Q: The target is a discoidin domain-containing protein from Phocaeicola: MLNIPPDTQGKQNPKAIENILTLARQLGIENGKPFPKELKKPQSLITDATAEATSIYKNDTLHYGPSYAVDNDVSTSWMSADSLASMTVNLRKESKFQEIFLIIGENSITQLSIDKEDNGKWVPVYQSGVIPKQRGESFMGYGTISCKLDEPISAQRLQIRILQSNGKPSIYSVRLK
The starting design is a 69-residue minibinder: DRYELLKEIDSLKQAMKEGKLTLEQAQQLFAIHFEEEVKKQGGKVEHKDELLEFFLDDLENYYEKNVKQ

Co-folded model of the target and the binder:
Amino acid sequence: MLNIPPDTQGKQNPKAIENILTLARQLGIENGKPFPKELKKPQSLITDATAEATSIYKNDTLHYGPSYAVDNDVSTSWMSADSLASMTVNLRKESKFQEIFLIIGENSITQLSIDKEDNGKWVPVYQSGVIPKQRGESFMGYGTISCKLDEPISAQRLQIRILQSNGKPSIYSVRLK
Amino acid sequence: DRYELLKEIDSLKQAMKEGKLTLEQAQQLFAIHFEEEVKKQGGKVEHKDELLEFFLDDLENYYEKNVKQ
């Protein structure tokens, strides 16, 4: 018996909802088992940011615009038409962080650099190398890039430049830690 | 199956919208299934904590916009 009914136009089949609720009851009722370790509040989500990009797939900002890299929706991304492109992130306020973490389309970006804006100039803060294809990184179709900085920086604007890509680069989420 | 987790997100969102799950319950249930999927892949999901956080944030974002009003 199939447990997953078709999803039509964003509505869930009532049976799919009952199946999930039944599973939750089974896990709660049958579980003398410990739950997973306590969930932490997210510490890396940026809010009220804007973004712009040098290239948007099909010039279709409505479906692939750079705002989707900062809206934290698992189903939307900026997608570039060009394999060499950049995206600028404008934070609501100057923020301090030591890691820029990217959730990307699987293997879609294989080399990048990041600058911060300082006194009207772009100043380099990170250079990747060639990012190797990761085994197992096709978890749900997402890839990850951890851009760890040698020291914390403060910035309000960042520019992510894609230097090498596989097909059309895409970014689902930019996170700061 | 990892595509099942993506479909589960939509079901959890609808259950929250219908008042059948709290945000915390939805996040806990997703986290359980996420960890089971990680185990199926031999625990070799790079940056799994950050990926989990991404999905938990998506659930919270939906709740704030569509359930809390």
Where do they meet?

A: The binder's third helix lies against target V74, F101, I103 and Y142, with salt bridges to R175 and K177. Its first two helices reach the target's F139–M140 loop and the helix carrying I20. Every structure here is computed, and effects on binding come from scoring predicted interfaces, not from measurement. Each variant edits the binder and is compared with the parent, the best design so far.

Q: Take H47L+E53D. Loop residue H47 touches target F101 and hydrogen-bonds to T144; E53, in helix 3, touches target P42 and bonds to S44.

A: The modelled interaction gets weaker. L47 only grazes target F101, and D53 only grazes R175. Both hydrogen bonds disappear, plausibly because leucine has no polar group and aspartate has less reach.

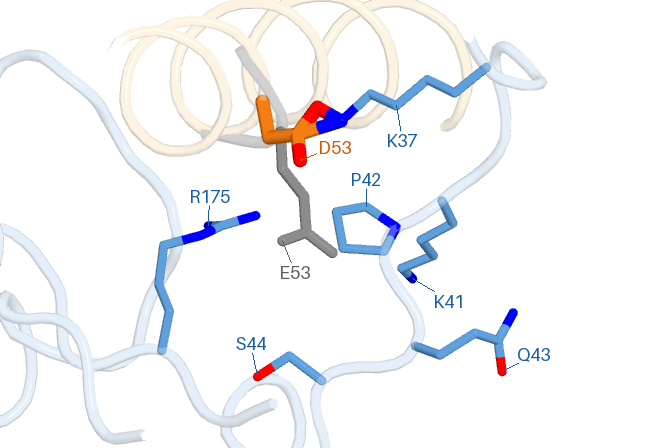
E53D near target P42, S44 and R175, with the old side chain gray, the new one orange and target residues blue. These views use one predicted model apiece and draw its polar contacts as dashes; the text goes by what most predictions agree on, which may be fewer bonds.

Q: What about D10E+E53F+F55L? D10 in helix 1 brushes target Q12, E53 bonds to S44, and F55 in helix 3 rests on V74, M140 and Y142.

A: This is far inferior by the score. E10 finds no steady partner, F53 keeps target P42 but cannot bond to S44, and L55 loses Y142. The missing ring at 55 may matter, though three edits share the result.

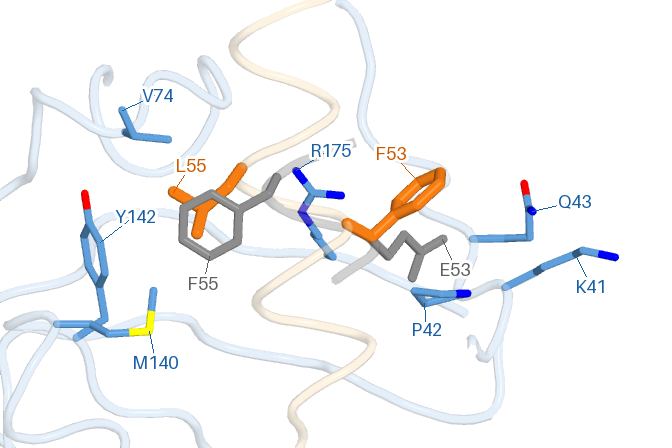
E53F+F55L with target P42, V74, M140 and Y142.

Q: And M16I+F54I? M16 has no steady contact, while F54 in helix 3 sits among target N72, D73, V74, I103, Y142 and S173.

A: The modelled interaction gets much weaker. I16 stays uninvolved. I54 touches target F101, I103 and R175 but gives up the other neighbors, suggesting that a branched side chain cannot fill the space a flat ring does.

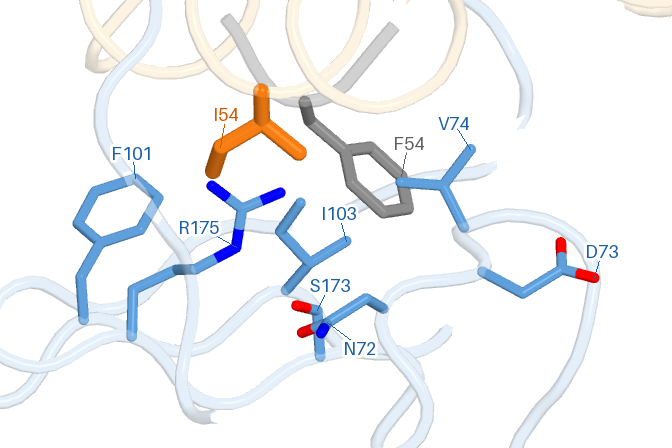
F54I among target D73, V74, F101, I103 and R175.

Q: K20L+V45F changes two loops, where K20 touches target L21 and V45 touches F139. What happens?

A: The score is about level, so the parent stays. L20 keeps its contact, and F45 spreads across target E137, S138 and F139. Binder E46 and E53 lose hydrogen bonds, which may offset the gains.

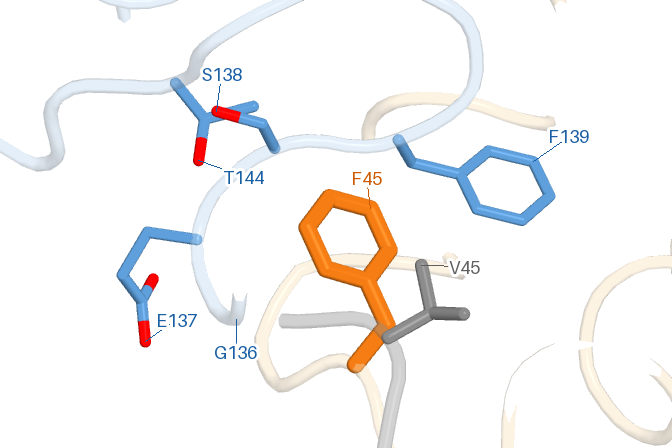
V45F beside target E137, S138 and F139.

Q: How does K13R+Q41H fare? K13 in helix 1 has no steady partner, and Q41 in helix 2 leans on target F139.

A: It is superior by the score and becomes the parent. R13 forms a salt bridge with target D73, while H41 lies against S138 and F139 and bonds to the E137 backbone. Either could help: arginine offers a positive charge to an acid that is also near binder D58, and histidine combines a ring with hydrogen bonding.

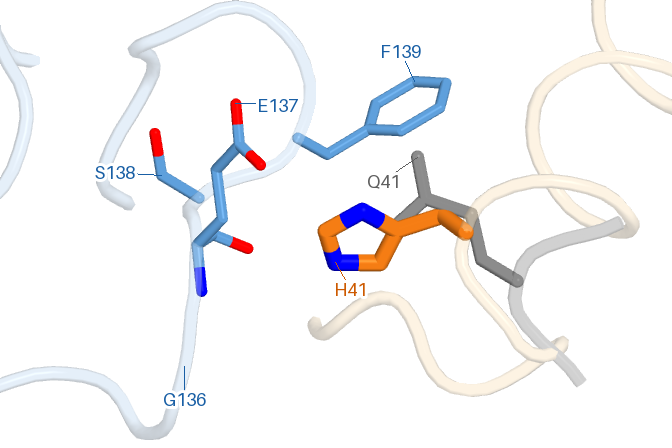
Q41H beside target E137, S138 and F139.

Q: On that parent, consider L6I+D10L+L21Y. L6 in helix 1 contacts target V74 and M140, D10 contacts Q9, and the binder's loop residue L21 meets the target's L21.

A: The modelled interaction weakens. I6 trades its two nonpolar partners for target S75, L10 has no steady contact, and Y21 hardly reaches target L21. Poorer packing at any of these could explain it.

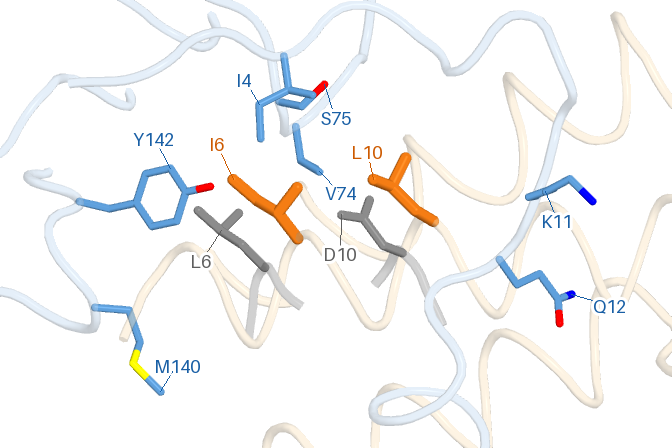
L6I+D10L near target Q12, V74, S75 and M140.

Q: What of V38F+L56I? V38 in helix 2 rests on target F139, and L56 in helix 3 skims L39.

A: It is inferior by the score. F38 only brushes target F139, I56 remains marginal, and binder H41 loses its bond to the E137 backbone. The larger ring may unsettle the fit against that loop.

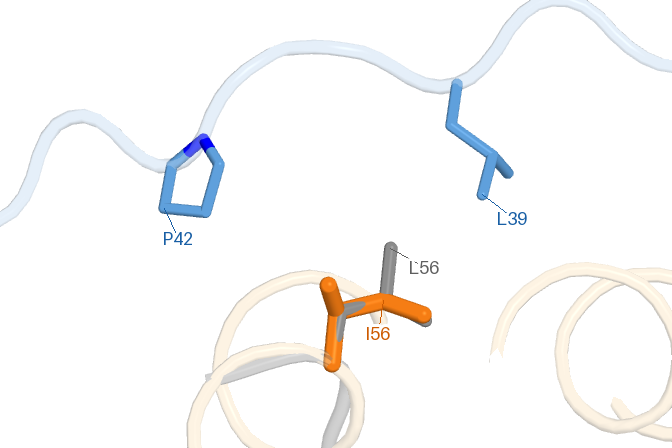
L56I near target L39 and P42.

Q: Now I32Y+H47L. I32 in helix 2 touches target L27, and H47 lies on F101 and T144.

A: The modelled interaction is much weaker. Y32 adds target L23, and L47 keeps both partners and adds S146. Binder Y3, L6 and Q25 lose contacts, but the changes at the edited positions do not explain so large a drop.

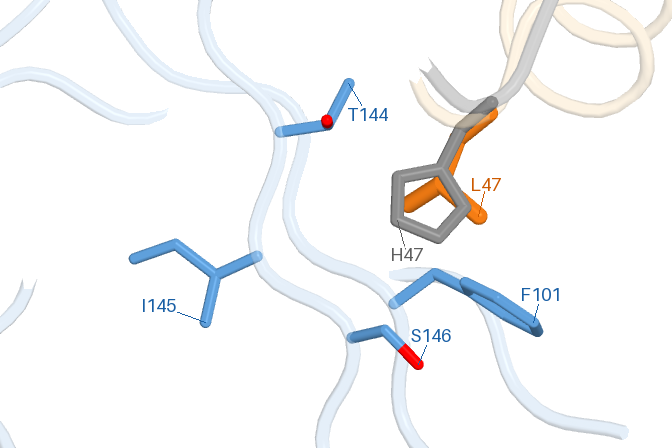
H47L with target F101, T144 and S146.

Q: In E46Q+E50L, loop residue E46 grazes target Q134 and T144, while E50 in helix 3 touches F101 and forms a salt bridge with K177. The result?

A: It scores as inferior. Q46 bonds to target Q134 and, backbone to backbone, E137. L50 sits on F101 and I103 but cannot pair with K177, and that lost charge may outweigh the gains.

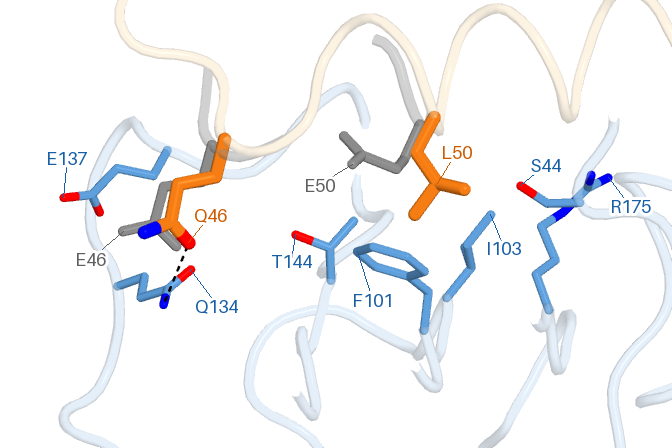
E46Q+E50L with target F101, I103, Q134 and E137.

Q: And R2N+H47I? R2 in helix 1 has a salt bridge with target E137, and H47 lies on F101 and T144.

A: The score puts it far below the parent. N2 touches target M140 and G141 without the salt bridge, and I47 loses F101 and barely reaches E137 and T144. Losing arginine's charge or histidine's flat ring could each contribute.

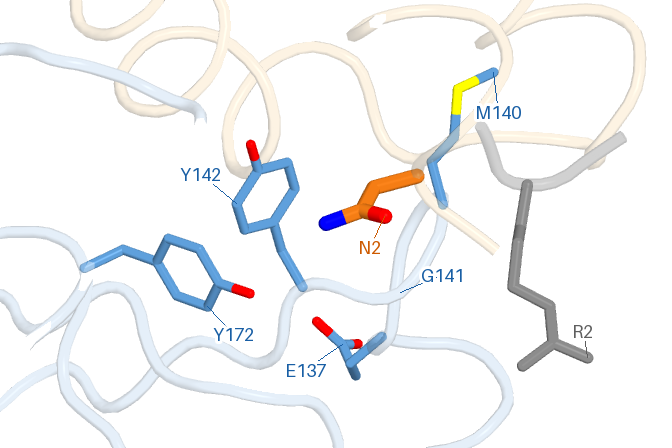
R2N near target E137, M140 and G141.

Q: What does E18S+D57E do? E18 in helix 1 skims target I17; D57 in helix 3 touches P42 and N72 and pairs with R175.

A: The modelled interaction gets weaker. S18 has no steady contact, while E57 keeps its partners and adds a hydrogen bond to target N72. The longer acid may shift its neighbors, since binder E53 and N61 lose contacts.

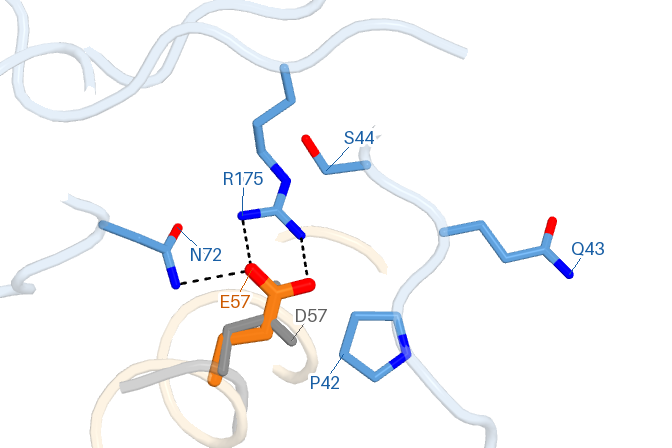
D57E with target P42, N72 and R175.

Q: Consider E35D+E60D. E35 in helix 2 just reaches target K37, and E60 in helix 3 has no steady partner.

A: The score is essentially unchanged, and the parent stays. D35 forms a salt bridge with target K37, and D60 remains free. An exposed charge pair may add little because water competes for both partners.

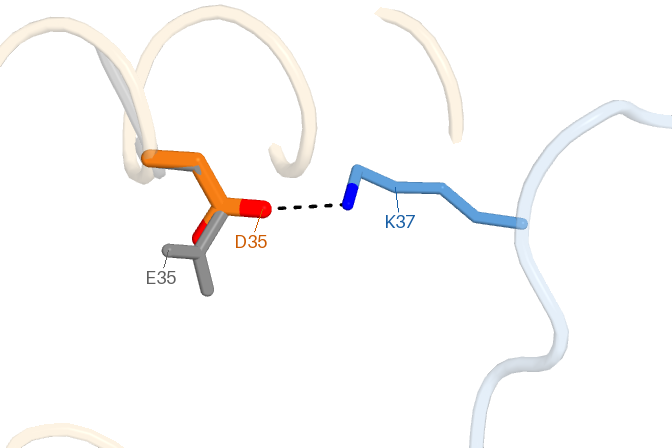
E35D beside target K37.

Q: How about D10F+E37Q+F55Y? D10 touches target Q9, E37 in helix 2 touches F139, and F55 rests on V74, M140 and Y142.

A: The modelled interaction gets stronger, making this the parent. F10 settles against target P6 and S75, while Q37 and Y55 keep their partners. Binder F34 and V45 also gain M140. A ring against proline is a plausible benefit, but no edit is isolated.

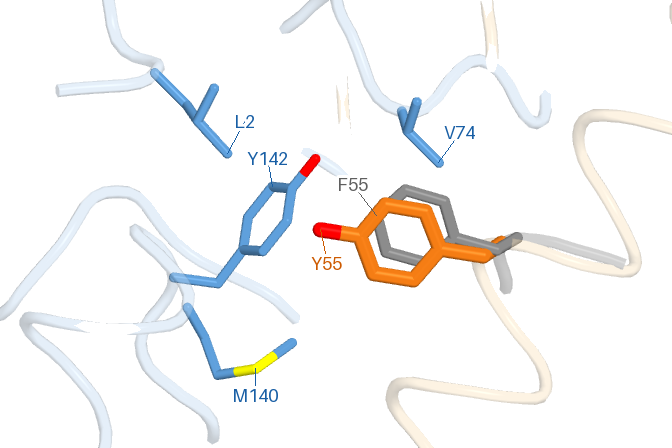
F55Y with target V74, M140 and Y142.

Q: From there, take L12R+E50W. L12 in helix 1 contacts target I20, and E50 touches F101 and pairs with K177.

A: By the score it is inferior. R12 still touches target I20, though a charged residue probably suits that nonpolar partner less. W50 covers F101, R175 and K177 and bonds to E99, but the salt bridge is gone, as with E50L.

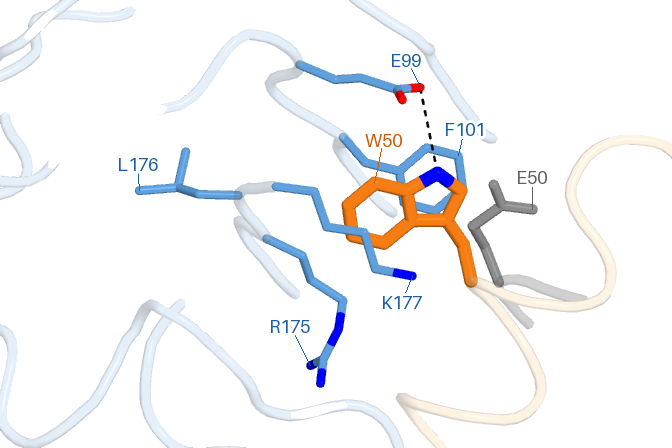
E50W among target E99, F101, R175 and K177.

Q: What about Q25N+F54N+D58S? Q25 in helix 2 bonds to the target's I29 backbone. F54 sits among target D73, V74, I103, Y142, Y172 and S173. D58 in helix 3 bonds to the V74 backbone, close to the like charge of D73.

A: The modelled interaction weakens greatly. N25 bonds to the target's E30 backbone instead, and S58 keeps its bond without the repulsion. N54 bonds to S173 and R175 but leaves both tyrosines, so lost aromatic packing is the likeliest cost.

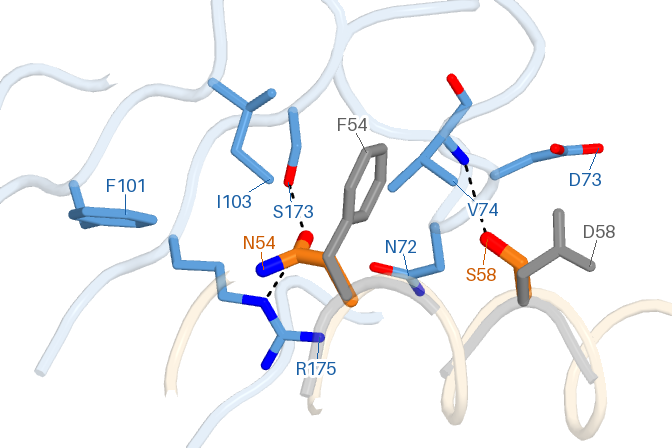
F54N+D58S with target D73, V74, I103, S173 and R175.

Q: And K7I+I9M+F54H? In helix 1, K7 has no steady contact and I9 touches target V74; F54 occupies the same pocket.

A: It is far inferior by the score. I7 stays free and M9 keeps target V74. H54 retains V74, I103 and Y142 and bonds to Y142 and R175, but loses D73, Y172 and S173. A smaller, polar ring seems a poor substitute here.

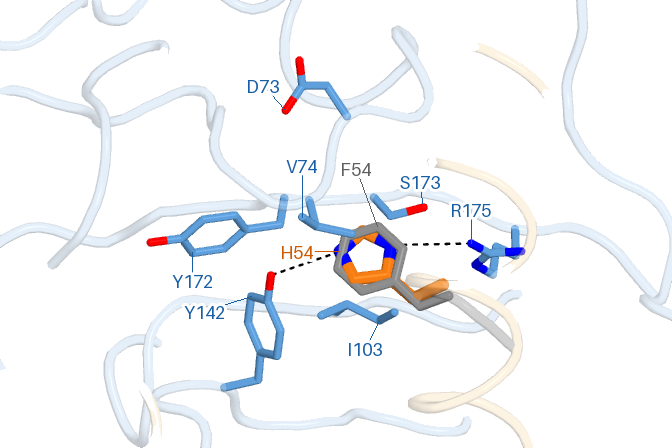
F54H among target V74, I103, Y142, Y172 and R175.

Q: What happens with D1S+I9A? D1, at the binder's N-terminus, has no steady contact, and I9 touches target V74.

A: The modelled interaction strengthens, and this becomes the parent. S1 brushes target F139, and A9 has no steady contact. Binder R2, however, now lies against Y142 and bonds to it and to the V74 backbone. Less bulk at 9 or the loss of the neighboring acid may let the arginine settle in.

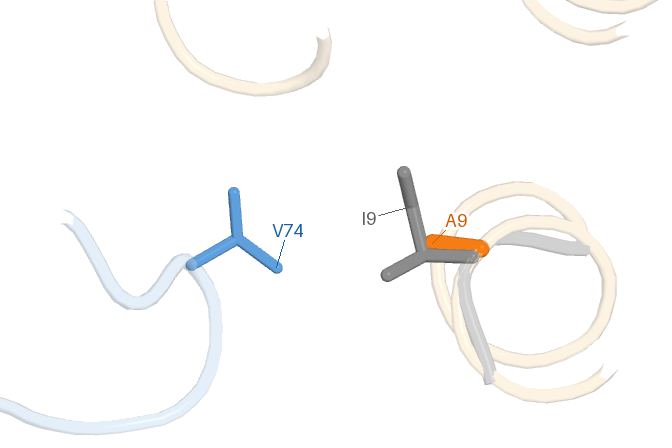
I9A near target V74.

Q: Take E50M+Y55T. E50 touches target F101 and pairs with K177, and Y55 rests on V74 and Y142.

A: It is far inferior by the score. The binder cannot be placed with confidence, so no new contacts can be described. Removing a salt bridge and an aromatic contact together may leave helix 3 poorly anchored.

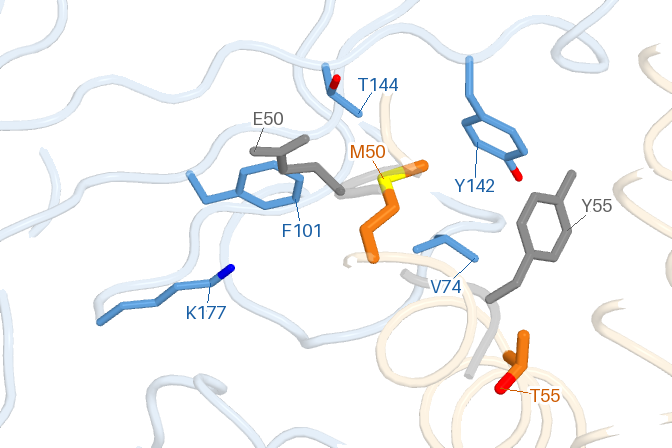
E50M+Y55T with target V74, F101, Y142 and K177.

Q: Which design is best overall?

A: The one carrying D1S+I9A+D10F+K13R+E37Q+Q41H+F55Y, far superior to the start by the score and with a confidently predicted interface: SRYELLKEAFSLRQAMKEGKLTLEQAQQLFAIHFEEQVKKHGGKVEHKDELLEFYLDDLENYYEKNVKQ

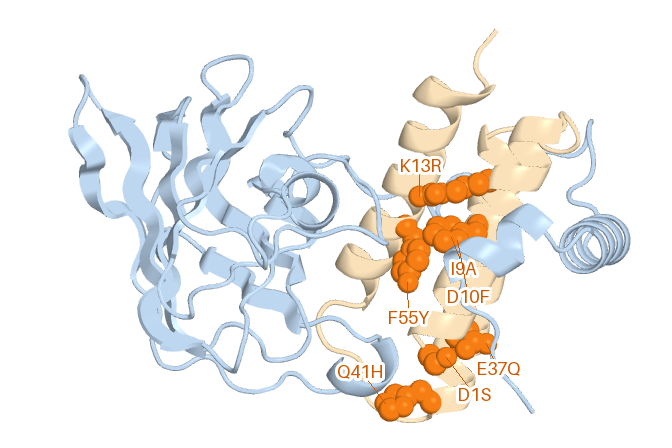
The final complex, with the target pale blue, the binder pale orange and the side chains that differ from the start as orange spheres.

Q: What does this target want from a binder?

A: The predictions favor a core on helix 3: phenylalanine at 54 among target V74, I103, Y142 and Y172, an aromatic ring at 55 against V74 and Y142, and leucine at 51 on I103 and M140. Acids border it, with binder E50 pairing with target K177, and E53 and D57 with R175. Binder H47 lies on target F101 and T144.

Elsewhere they favor arginine at 2 by target Y142 and at 13 by D73, phenylalanine at 10 by P6, histidine at 41 by F139, and perhaps a small residue at 9. Nonpolar binder residues 12, 29 and 32 cover the target's I20–L27 helix.

The predictions disfavor replacing F54, putting a nonaromatic residue at 55, exchanging H47 for an aliphatic residue, or trading the charge at 50 for nonpolar bulk. Every variant combines edits, so these preferences are inferences, firmest where different substitutions at one position agree.